The surface this nanobody covers on the DUF4224 domain-containing protein from Neisseriaceae is built from short helical stretches and the loops beside them, with leucines and other nonpolar side chains set among polar ones. Every structure and binding outcome described here is a computer prediction, not a measurement.

The target sequence is: MTNTFLTREETVQLTGRKQPKKQAETLRKNGIPFFTNAAGYPVVSRSVLEGKPQKHKPDKPRWQPAV

The starting nanobody is: QVQLVESGGGSVQAGGSLRLSCAASGNTYGIIAIGWFRQAPGKEREGVAALGTIIGSTYYADSVKGRFTVSLDNAKNTVYLQMNSLKPEDTALYYCAAASIRNYGYHPAADRYDYWGQGTQVTVSA

Computed backbone of the complex, before any changes:
Amino acid sequence: MTNTFLTREETVQLTGRKQPKKQAETLRKNGIPFFTNAAGYPVVSRSVLEGKPQKHKPDKPRWQPAV
Amino acid sequence: QVQLVESGGGSVQAGGSLRLSCAASGNTYGIIAIGWFRQAPGKEREGVAALGTIIGSTYYADSVKGRFTVSLDNAKNTVYLQMNSLKPEDTALYYCAAASIRNYGYHPAADRYDYWGQGTQVTVSA
Repeated sequence: MTNTFLTREETVQLTGRKQPKKQAETLRKNGIPFFTNAAGYPVVSRSVLEGKPQKHKPDKPRWQPAV
Repeated sequence: QVQLVESGGGSVQAGGSLRLSCAASGNTYGIIAIGWFRQAPGKEREGVAALGTIIGSTYYADSVKGRFTVSLDNAKNTVYLQMNSLKPEDTALYYCAAASIRNYGYHPAADRYDYWGQGTQVTVSA
């Protein structure tokens, strides 16, 4: 069965940060949606990373508000 | 701060197989994808295959589907490109490239890869 969310180890690999506040900063800076769990760690859905690449016009900003 | 080194290129006859390796060293935190690209003389560089390093997703160009397979050996920080049923039109200089988290959502486009190897030549004779 595929896990719905990234593990802590996968989140460290994704963000390059071990501290939860810095993980969240990195995710927000790069427009990756996440939730915060009861322990204070950001939780990222695997489906966010499983999406197919999407081509956009050059110079069009990619903008996502923080969750 | 990641360095990529390709190996495994060479010459084979059509129908043959080669396995390319892309060894990563340095800081791999924040790397979300390894992509394989190729460029033949007089042609534009094109994406061949890519692997998401977090969740293992894969992408293949239509021209190589069913013939090429990308895989990851986490213990060696090495991504492989297994190339089977090679054709003369696969002849090219093959590069591996790495994308960081800032390139989320753009895996097959070469301009979204931050780190590049120097390339390994593949030559397929008729």

Numbering runs sequentially along each chain rather than following an antibody scheme. At the outset, CDR1 lies along the target's Val12, Gln13 and Gly16. In CDR2, Ile54 rests on the target's Leu6, Glu10, Gln13, Leu14 and Leu49, with Ile55 beside it. From CDR3, Ile101 meets the target's Leu14, Thr26, Asn30 and Ile32, while Tyr104 meets its Ile32, Val48 and Leu49. Every replacement is in the binder, and each mutant is compared with the working design, the best so far.

The first mutant, with leucine in place of Thr28 and valine in place of Ile55, outperforms the starting design in silico. Leu28 keeps the backbone hydrogen bond to the target's Gln13, and Val55 touches Arg46, Leu49 and Glu50 just as isoleucine does. The pose shifts, however, and Tyr104 now contacts the target's Gly31 and hydrogen-bonds to its backbone. That reseating may explain the gain, though neither replacement can be credited alone. Both enter the working design.

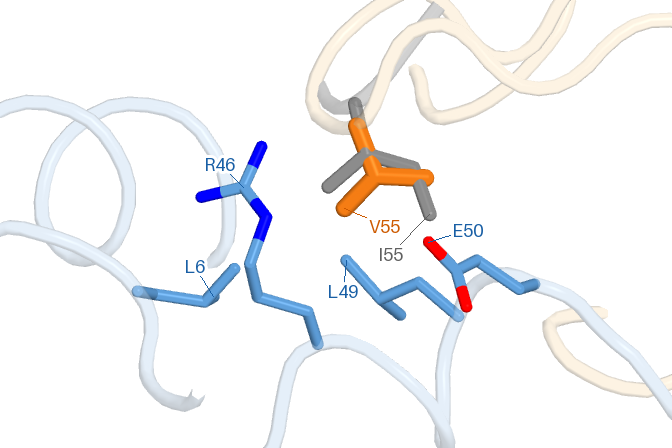
Valine in place of Ile55 near the target's Arg46, Leu49 and Glu50, with the old side chain gray, the new one orange and target residues blue. The close-ups each come from a single predicted structure, whose polar contacts are dashed; some don't hold up in repeat predictions, and the text doesn't count them.

With leucine in place of both Ile54 and Ile101, the modelled interface deteriorates severely. No reliable pose emerges. The two isoleucines flank the target's Leu14, and since leucine is equally large and nonpolar but branches farther from the backbone, shape probably matters at one or both positions.

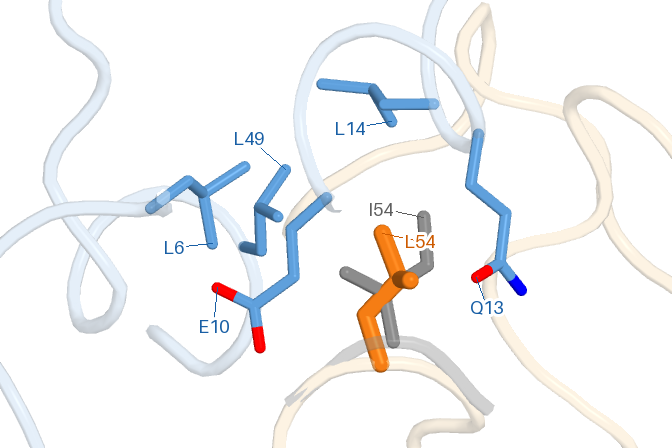
Leucine in place of Ile54, with the target's Glu10, Gln13, Leu14 and Leu49.

Lysine in place of Tyr29, together with phenylalanine in place of Ile54, is strongly disfavored by the calculation. The binder finds no convincing position. Lysine removes the ring lying on the target's Val12, Gln13 and Gly16, while phenylalanine may crowd the space between Leu14 and Leu49. Either could be responsible.

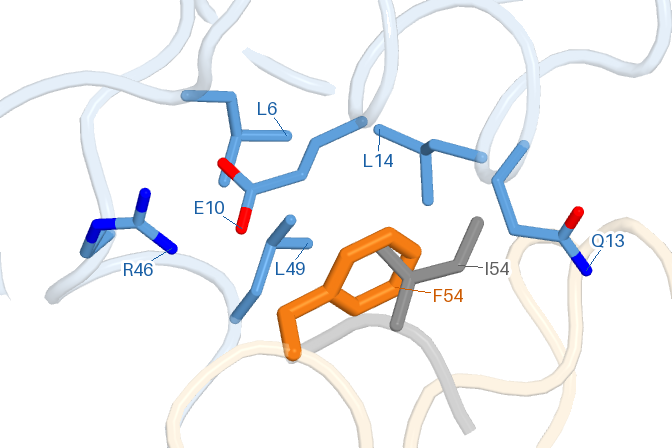
Phenylalanine in place of Ile54, with the target's Leu6, Gln13, Leu14 and Leu49.

Isoleucine in place of Tyr104 is predicted to destabilize the complex. It still touches the target's Ile32 and Val48 and adds Leu49, but loses both the packing and the hydrogen bond at Gly31. The binder shifts, picking up contacts elsewhere while Tyr29 leaves Gln13 and Gly16. A short aliphatic side chain apparently cannot match the reach and polar tip of tyrosine.

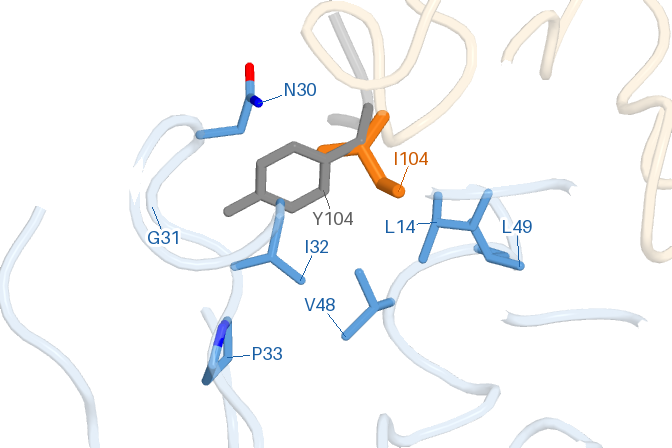
Isoleucine in place of Tyr104, with the target's Gly31, Ile32, Val48 and Leu49.

A mutant carrying leucine in place of Tyr29, isoleucine in place of Val55 and arginine in place of Tyr106 underperforms in silico. Leu29 loses the target's Gln13, Ile55 trades Arg46 for the terminal Val67, and Arg106 only grazes Gln64 and Pro65. In the altered pose, Ile54 also parts from Leu49 and Tyr104 from Gly31. New contacts with the target's tail seem poor compensation for these losses.

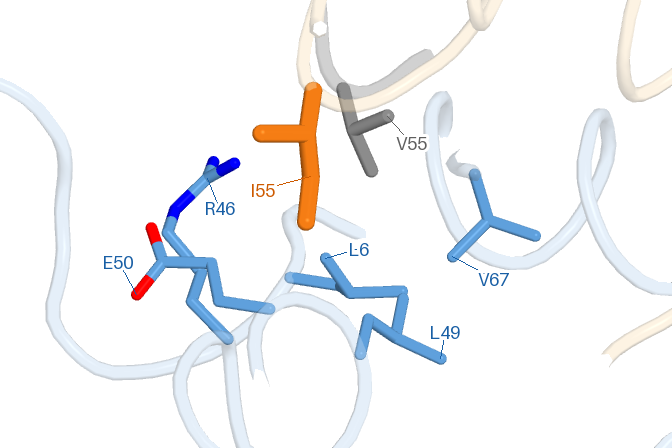
Isoleucine in place of Val55, with the target's Arg46, Leu49, Glu50 and Val67.

Putting valine in place of Leu28 and asparagine in place of Tyr29 makes the modelled interface deteriorate sharply. Position 28 loses its backbone bond to the target's Gln13, and the small, polar Asn29 merely brushes the patch that tyrosine covers. Tyr104 also slips off the target's Gly31, suggesting that a loosened CDR1 unsettles the whole binder.

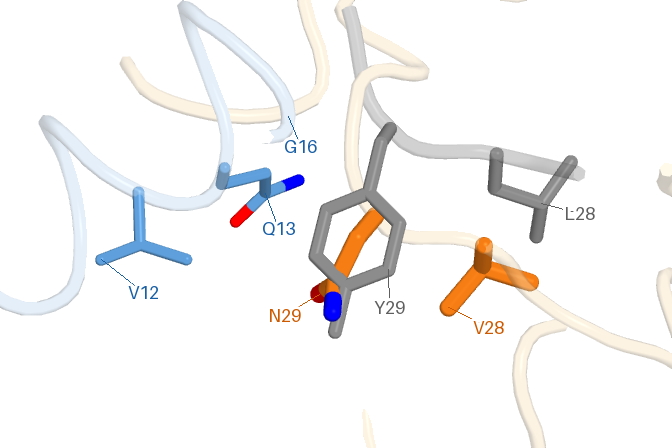
Asparagine in place of Tyr29 and valine in place of Leu28, with the target's Val12, Gln13 and Gly16.

The calculation disfavors tyrosine in place of Gly30 combined with arginine in place of His107. Tyr30 keeps the main-chain bond to the target's Gln13 and adds packing against Thr15 and Gly16, while neither residue at 107 has a lasting contact. The pose moves, but the contacts alone do not explain the loss.

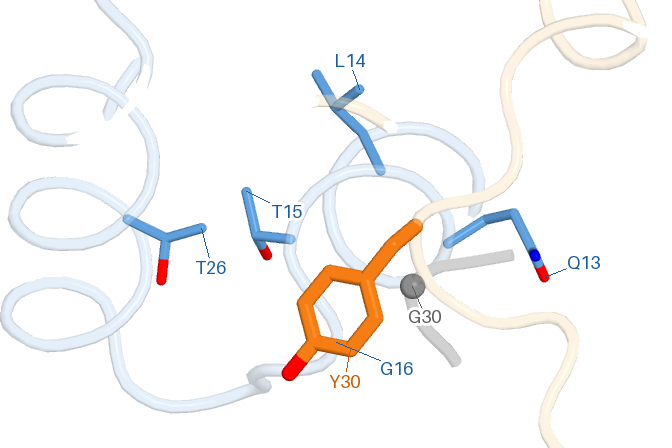
Tyrosine in place of Gly30, with the target's Gln13, Thr15 and Gly16.

Lysine in place of Gly30, arginine in place of Ser57 and phenylalanine in place of Tyr104 together underperform badly in silico. The model cannot place the binder with confidence. Long charged side chains arrive where small residues meet the target's Gln13 and Glu50, and phenylalanine lacks the hydroxyl that could bond to Gly31. Their separate effects are unknown.

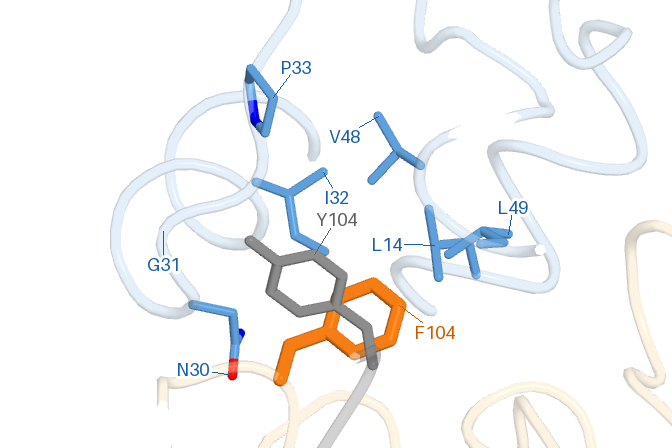
Phenylalanine in place of Tyr104, overlaid on the earlier pose near the target's Gly31, Ile32 and Val48.

Glutamine in place of Tyr29 with alanine in place of Val55 is predicted to destabilize the complex greatly. No dependable pose remains. Both replacements remove nonpolar surface, one over the target's Val12 and Gly16, the other against Arg46, Leu49 and Glu50, which plausibly weakens two parts of the interface at once.

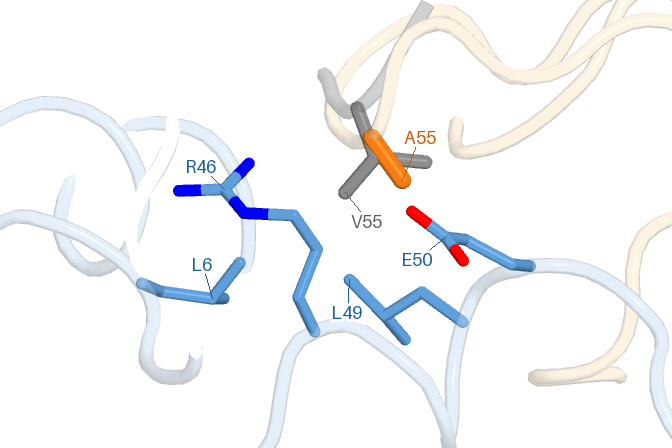
Alanine in place of Val55, with the target's Arg46, Leu49 and Glu50.

The next mutant has asparagine in place of Leu28 and valine in place of Ile54, and it is heavily disfavored by the calculation. Its placement is uncertain. Residue 28 binds the target's Gln13 through its backbone, so any effect there may be indirect, whereas valine shortens a side chain that rests directly on Leu14 and Leu49.

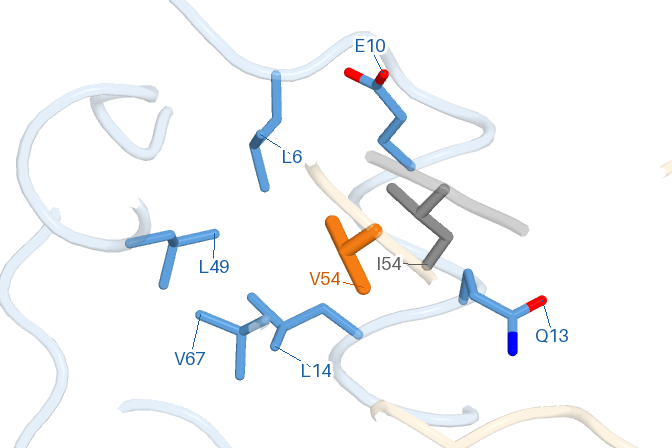
Valine in place of Ile54, with the target's Glu10, Gln13, Leu14 and Leu49.

With proline in place of Thr53, tryptophan in place of Tyr104 and histidine in place of Gly105, the modelled interface improves. Trp104 retains the target's Gly31, Ile32 and Val48, extends to Pro33, and hydrogen-bonds to the backbone of Asn30 instead of Gly31. His105 reaches the target's Pro58, where glycine has no steady partner. Pro53, like the threonine, makes no lasting contact, though it may stiffen CDR2. The broad indole with its NH donor is an attractive explanation, but it is not tested alone. All three replacements join the working design.

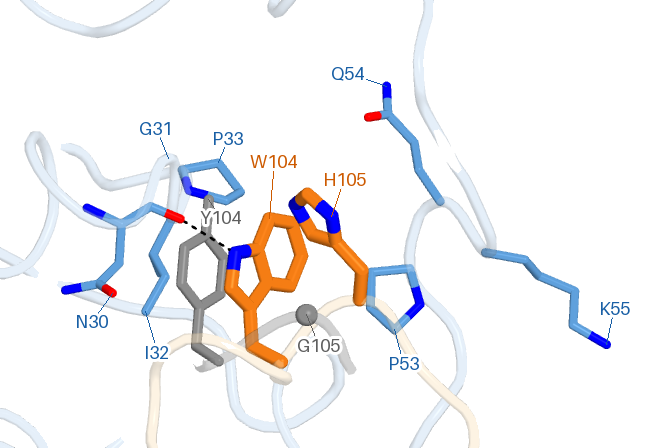
Tryptophan in place of Tyr104 and histidine in place of Gly105, with the target's Asn30, Gly31, Ile32 and Pro33.

Tyrosine in place of Ser57, tryptophan in place of Ile101 and glutamine in place of Trp104 are together predicted to destabilize the complex severely. The prediction yields no trustworthy pose. Ser57 only skims the target's Leu49 and Glu50, so the likelier causes are excess bulk between Leu14 and Ile32 and the loss of the ring covering Gly31 to Pro33.

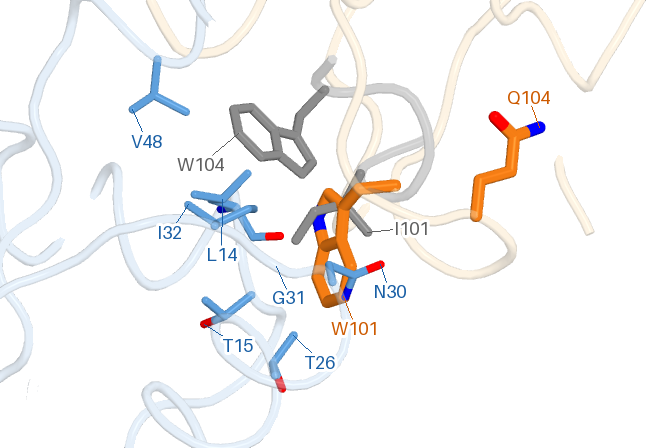
Tryptophan in place of Ile101 and glutamine in place of Trp104, overlaid on the earlier pose near the target's Leu14, Asn30, Ile32 and Val48.

A mutant with phenylalanine in place of Gly30 and serine in place of Tyr106 underperforms by a wide margin in silico. It has no well-defined pose. Tyr106 has no steady target contact to lose, which casts suspicion on the ring added where the binder's backbone meets the target's Gln13. Tyr30 does retain that bond, though, so an effect of serine on the shape of CDR3 is also possible.

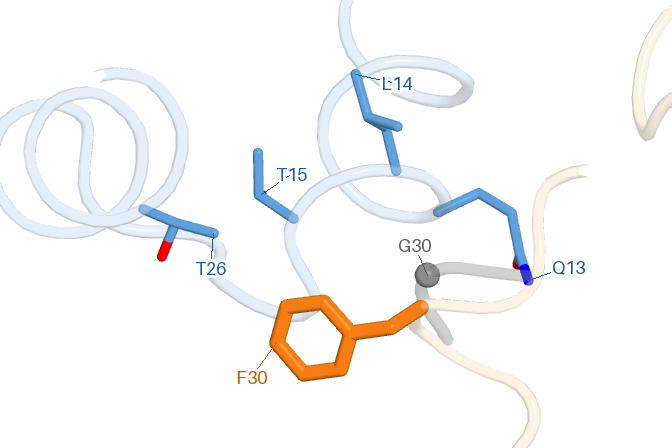
Phenylalanine in place of Gly30, overlaid on the earlier pose near the target's Gln13, Leu14 and Thr15.

Valine in place of Ile101, on its own, is strongly disfavored by the calculation. It still touches the target's Leu14 and Asn30 but no longer reaches Ile32. The binder shifts, and its Tyr59 loses a hydrogen bond to the backbone of the target's Glu50. Isoleucine's extra carbon appears necessary to bridge the nonpolar side chains of Leu14 and Ile32.

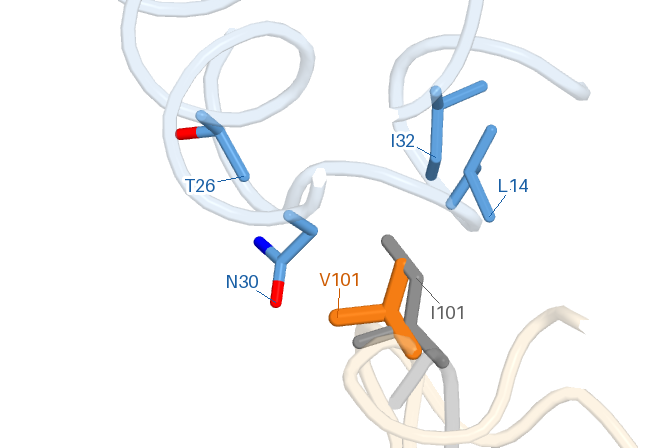
Valine in place of Ile101, with the target's Leu14, Asn30 and Ile32.

Given only alanine in place of Val55, the modelled interface deteriorates drastically. No credible pose survives, so this replacement could by itself account for the earlier result with Gln29. Valine and isoleucine can both lie against the target's Leu49 and the carbon stems of Arg46 and Glu50, while a lone methyl group is presumably too short.

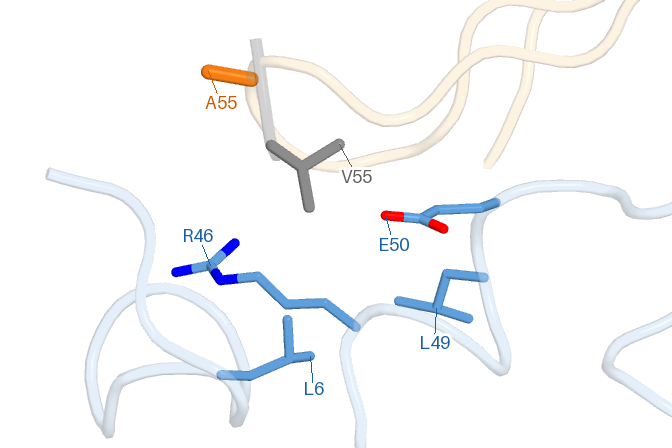
Alanine in place of Val55, beside the target's Leu6, Arg46, Leu49 and Glu50.

Valine in place of Ile54, this time alone, is predicted to destabilize the complex substantially. It keeps the target's Glu10, Gln13, Leu14 and Leu49 and even adds Leu6 as the pose shifts. The contacts do not explain the penalty, though a smaller side chain may touch the same neighbors while filling the space less well.

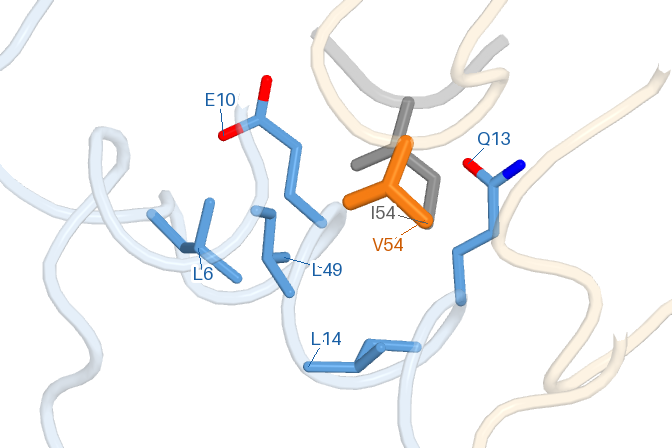
Valine in place of Ile54, beside the target's Leu6, Glu10, Gln13, Leu14 and Leu49.

The mutant with valine in place of Tyr29 greatly underperforms in silico. Valine retains the target's Gly16 but loses Val12 and Gln13. In the shifted pose, Ser57 settles against the target's Glu50 while Tyr59 loses its bond there. Being nonpolar is apparently not enough at 29, where a flat ring can spread over the helix end and the exposed backbone of Gly16.

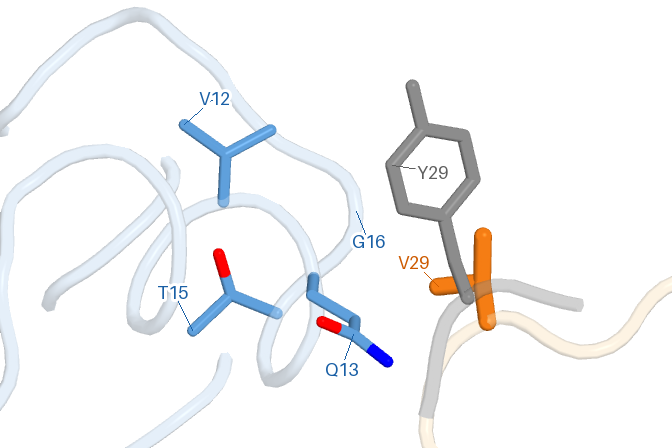
Valine in place of Tyr29, with the target's Val12, Gln13 and Gly16.

Tyrosine in place of Asp111 is predicted to stabilize the complex. Aspartate has no lasting contact, and tyrosine only brushes the target's Val48 and Leu49. The pose shifts, and Trp104 moves its hydrogen bond from the backbone of the target's Asn30 to that of Val48. The benefit may come from reseating CDR3, or from removing a charge near a nonpolar patch, more than from direct packing. Tyr111 is kept in the working design.

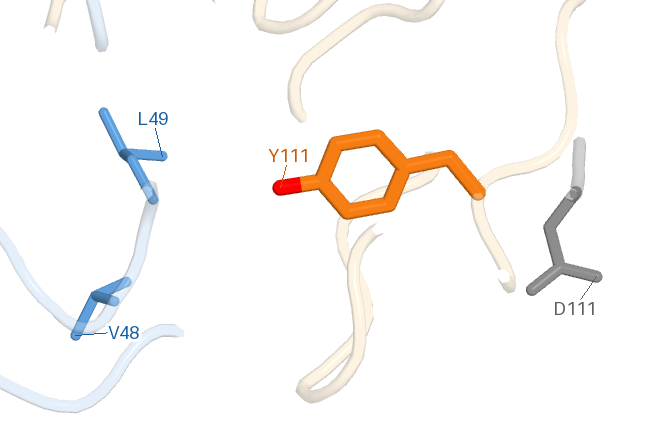
Tyrosine in place of Asp111 near the target's Val48 and Leu49, with the old binder overlaid on the new pose.

Asparagine in place of Ile54, tyrosine in place of Val55 and glutamate in place of Tyr106 form a combination that the calculation strongly disfavors. The binder cannot be placed reliably. A polar amide replaces the isoleucine against the target's Leu14 and Leu49, a large ring replaces the compact valine, and the ring touching Lys52 is gone. Any of these could contribute, and a possible salt bridge to that lysine does not offset them.

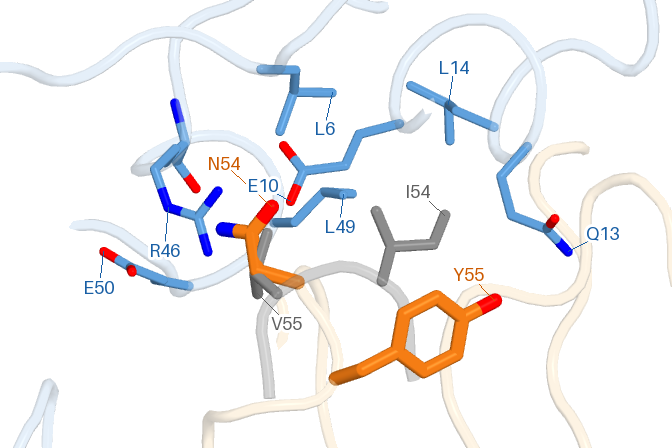
Asparagine in place of Ile54 and tyrosine in place of Val55, overlaid on the earlier pose near the target's Leu14, Arg46, Leu49 and Glu50.

The best design overall carries Leu28, Pro53, Val55, Trp104, His105 and Tyr111. It far outperforms the starting nanobody in silico, and its interface is predicted with confidence.

Its sequence is: QVQLVESGGGSVQAGGSLRLSCAASGNLYGIIAIGWFRQAPGKEREGVAALGPIVGSTYYADSVKGRFTVSLDNAKNTVYLQMNSLKPEDTALYYCAAASIRNWHYHPAAYRYDYWGQGTQVTVSA

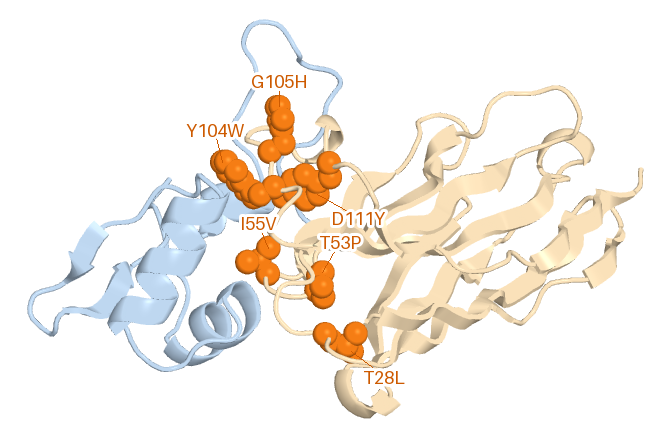
The whole final complex, with the target pale blue, the binder pale orange and side chains that differ from the start as orange spheres.

For this target, the predictions favor closely fitted aliphatic side chains at the center of the interface. That means isoleucine at binder position 54 against the target's Leu14 and Leu49, isoleucine at 101 between Leu14 and Ile32, and a branched residue such as valine at 55 against Arg46, Leu49 and Glu50. Trimming any one of these carries a large predicted cost, and no mutant with leucine, an aromatic ring or a polar group at these positions is favored, although those all carry other changes too.

On either side, the predictions favor aromatic rings: tyrosine at 29 over the target's Val12, Gln13 and Gly16, and at 104 a ring that can donate a hydrogen bond, tryptophan in the best design, over Gly31 to Pro33 and Val48. Tyrosine is also preferred to aspartate at 111, near the edge. The modelled hydrogen bonds mostly involve backbone atoms, linking binder residues 28 and 30 to the target's Gln13, Tyr59 to Glu50 and Trp104 to Val48. Glycine at 30 is the safest choice, since every mutant with a side chain there is disfavored, though none tests it alone. Above all, the predictions argue against shrinking the central side chains or giving up the rings at 29 and 104.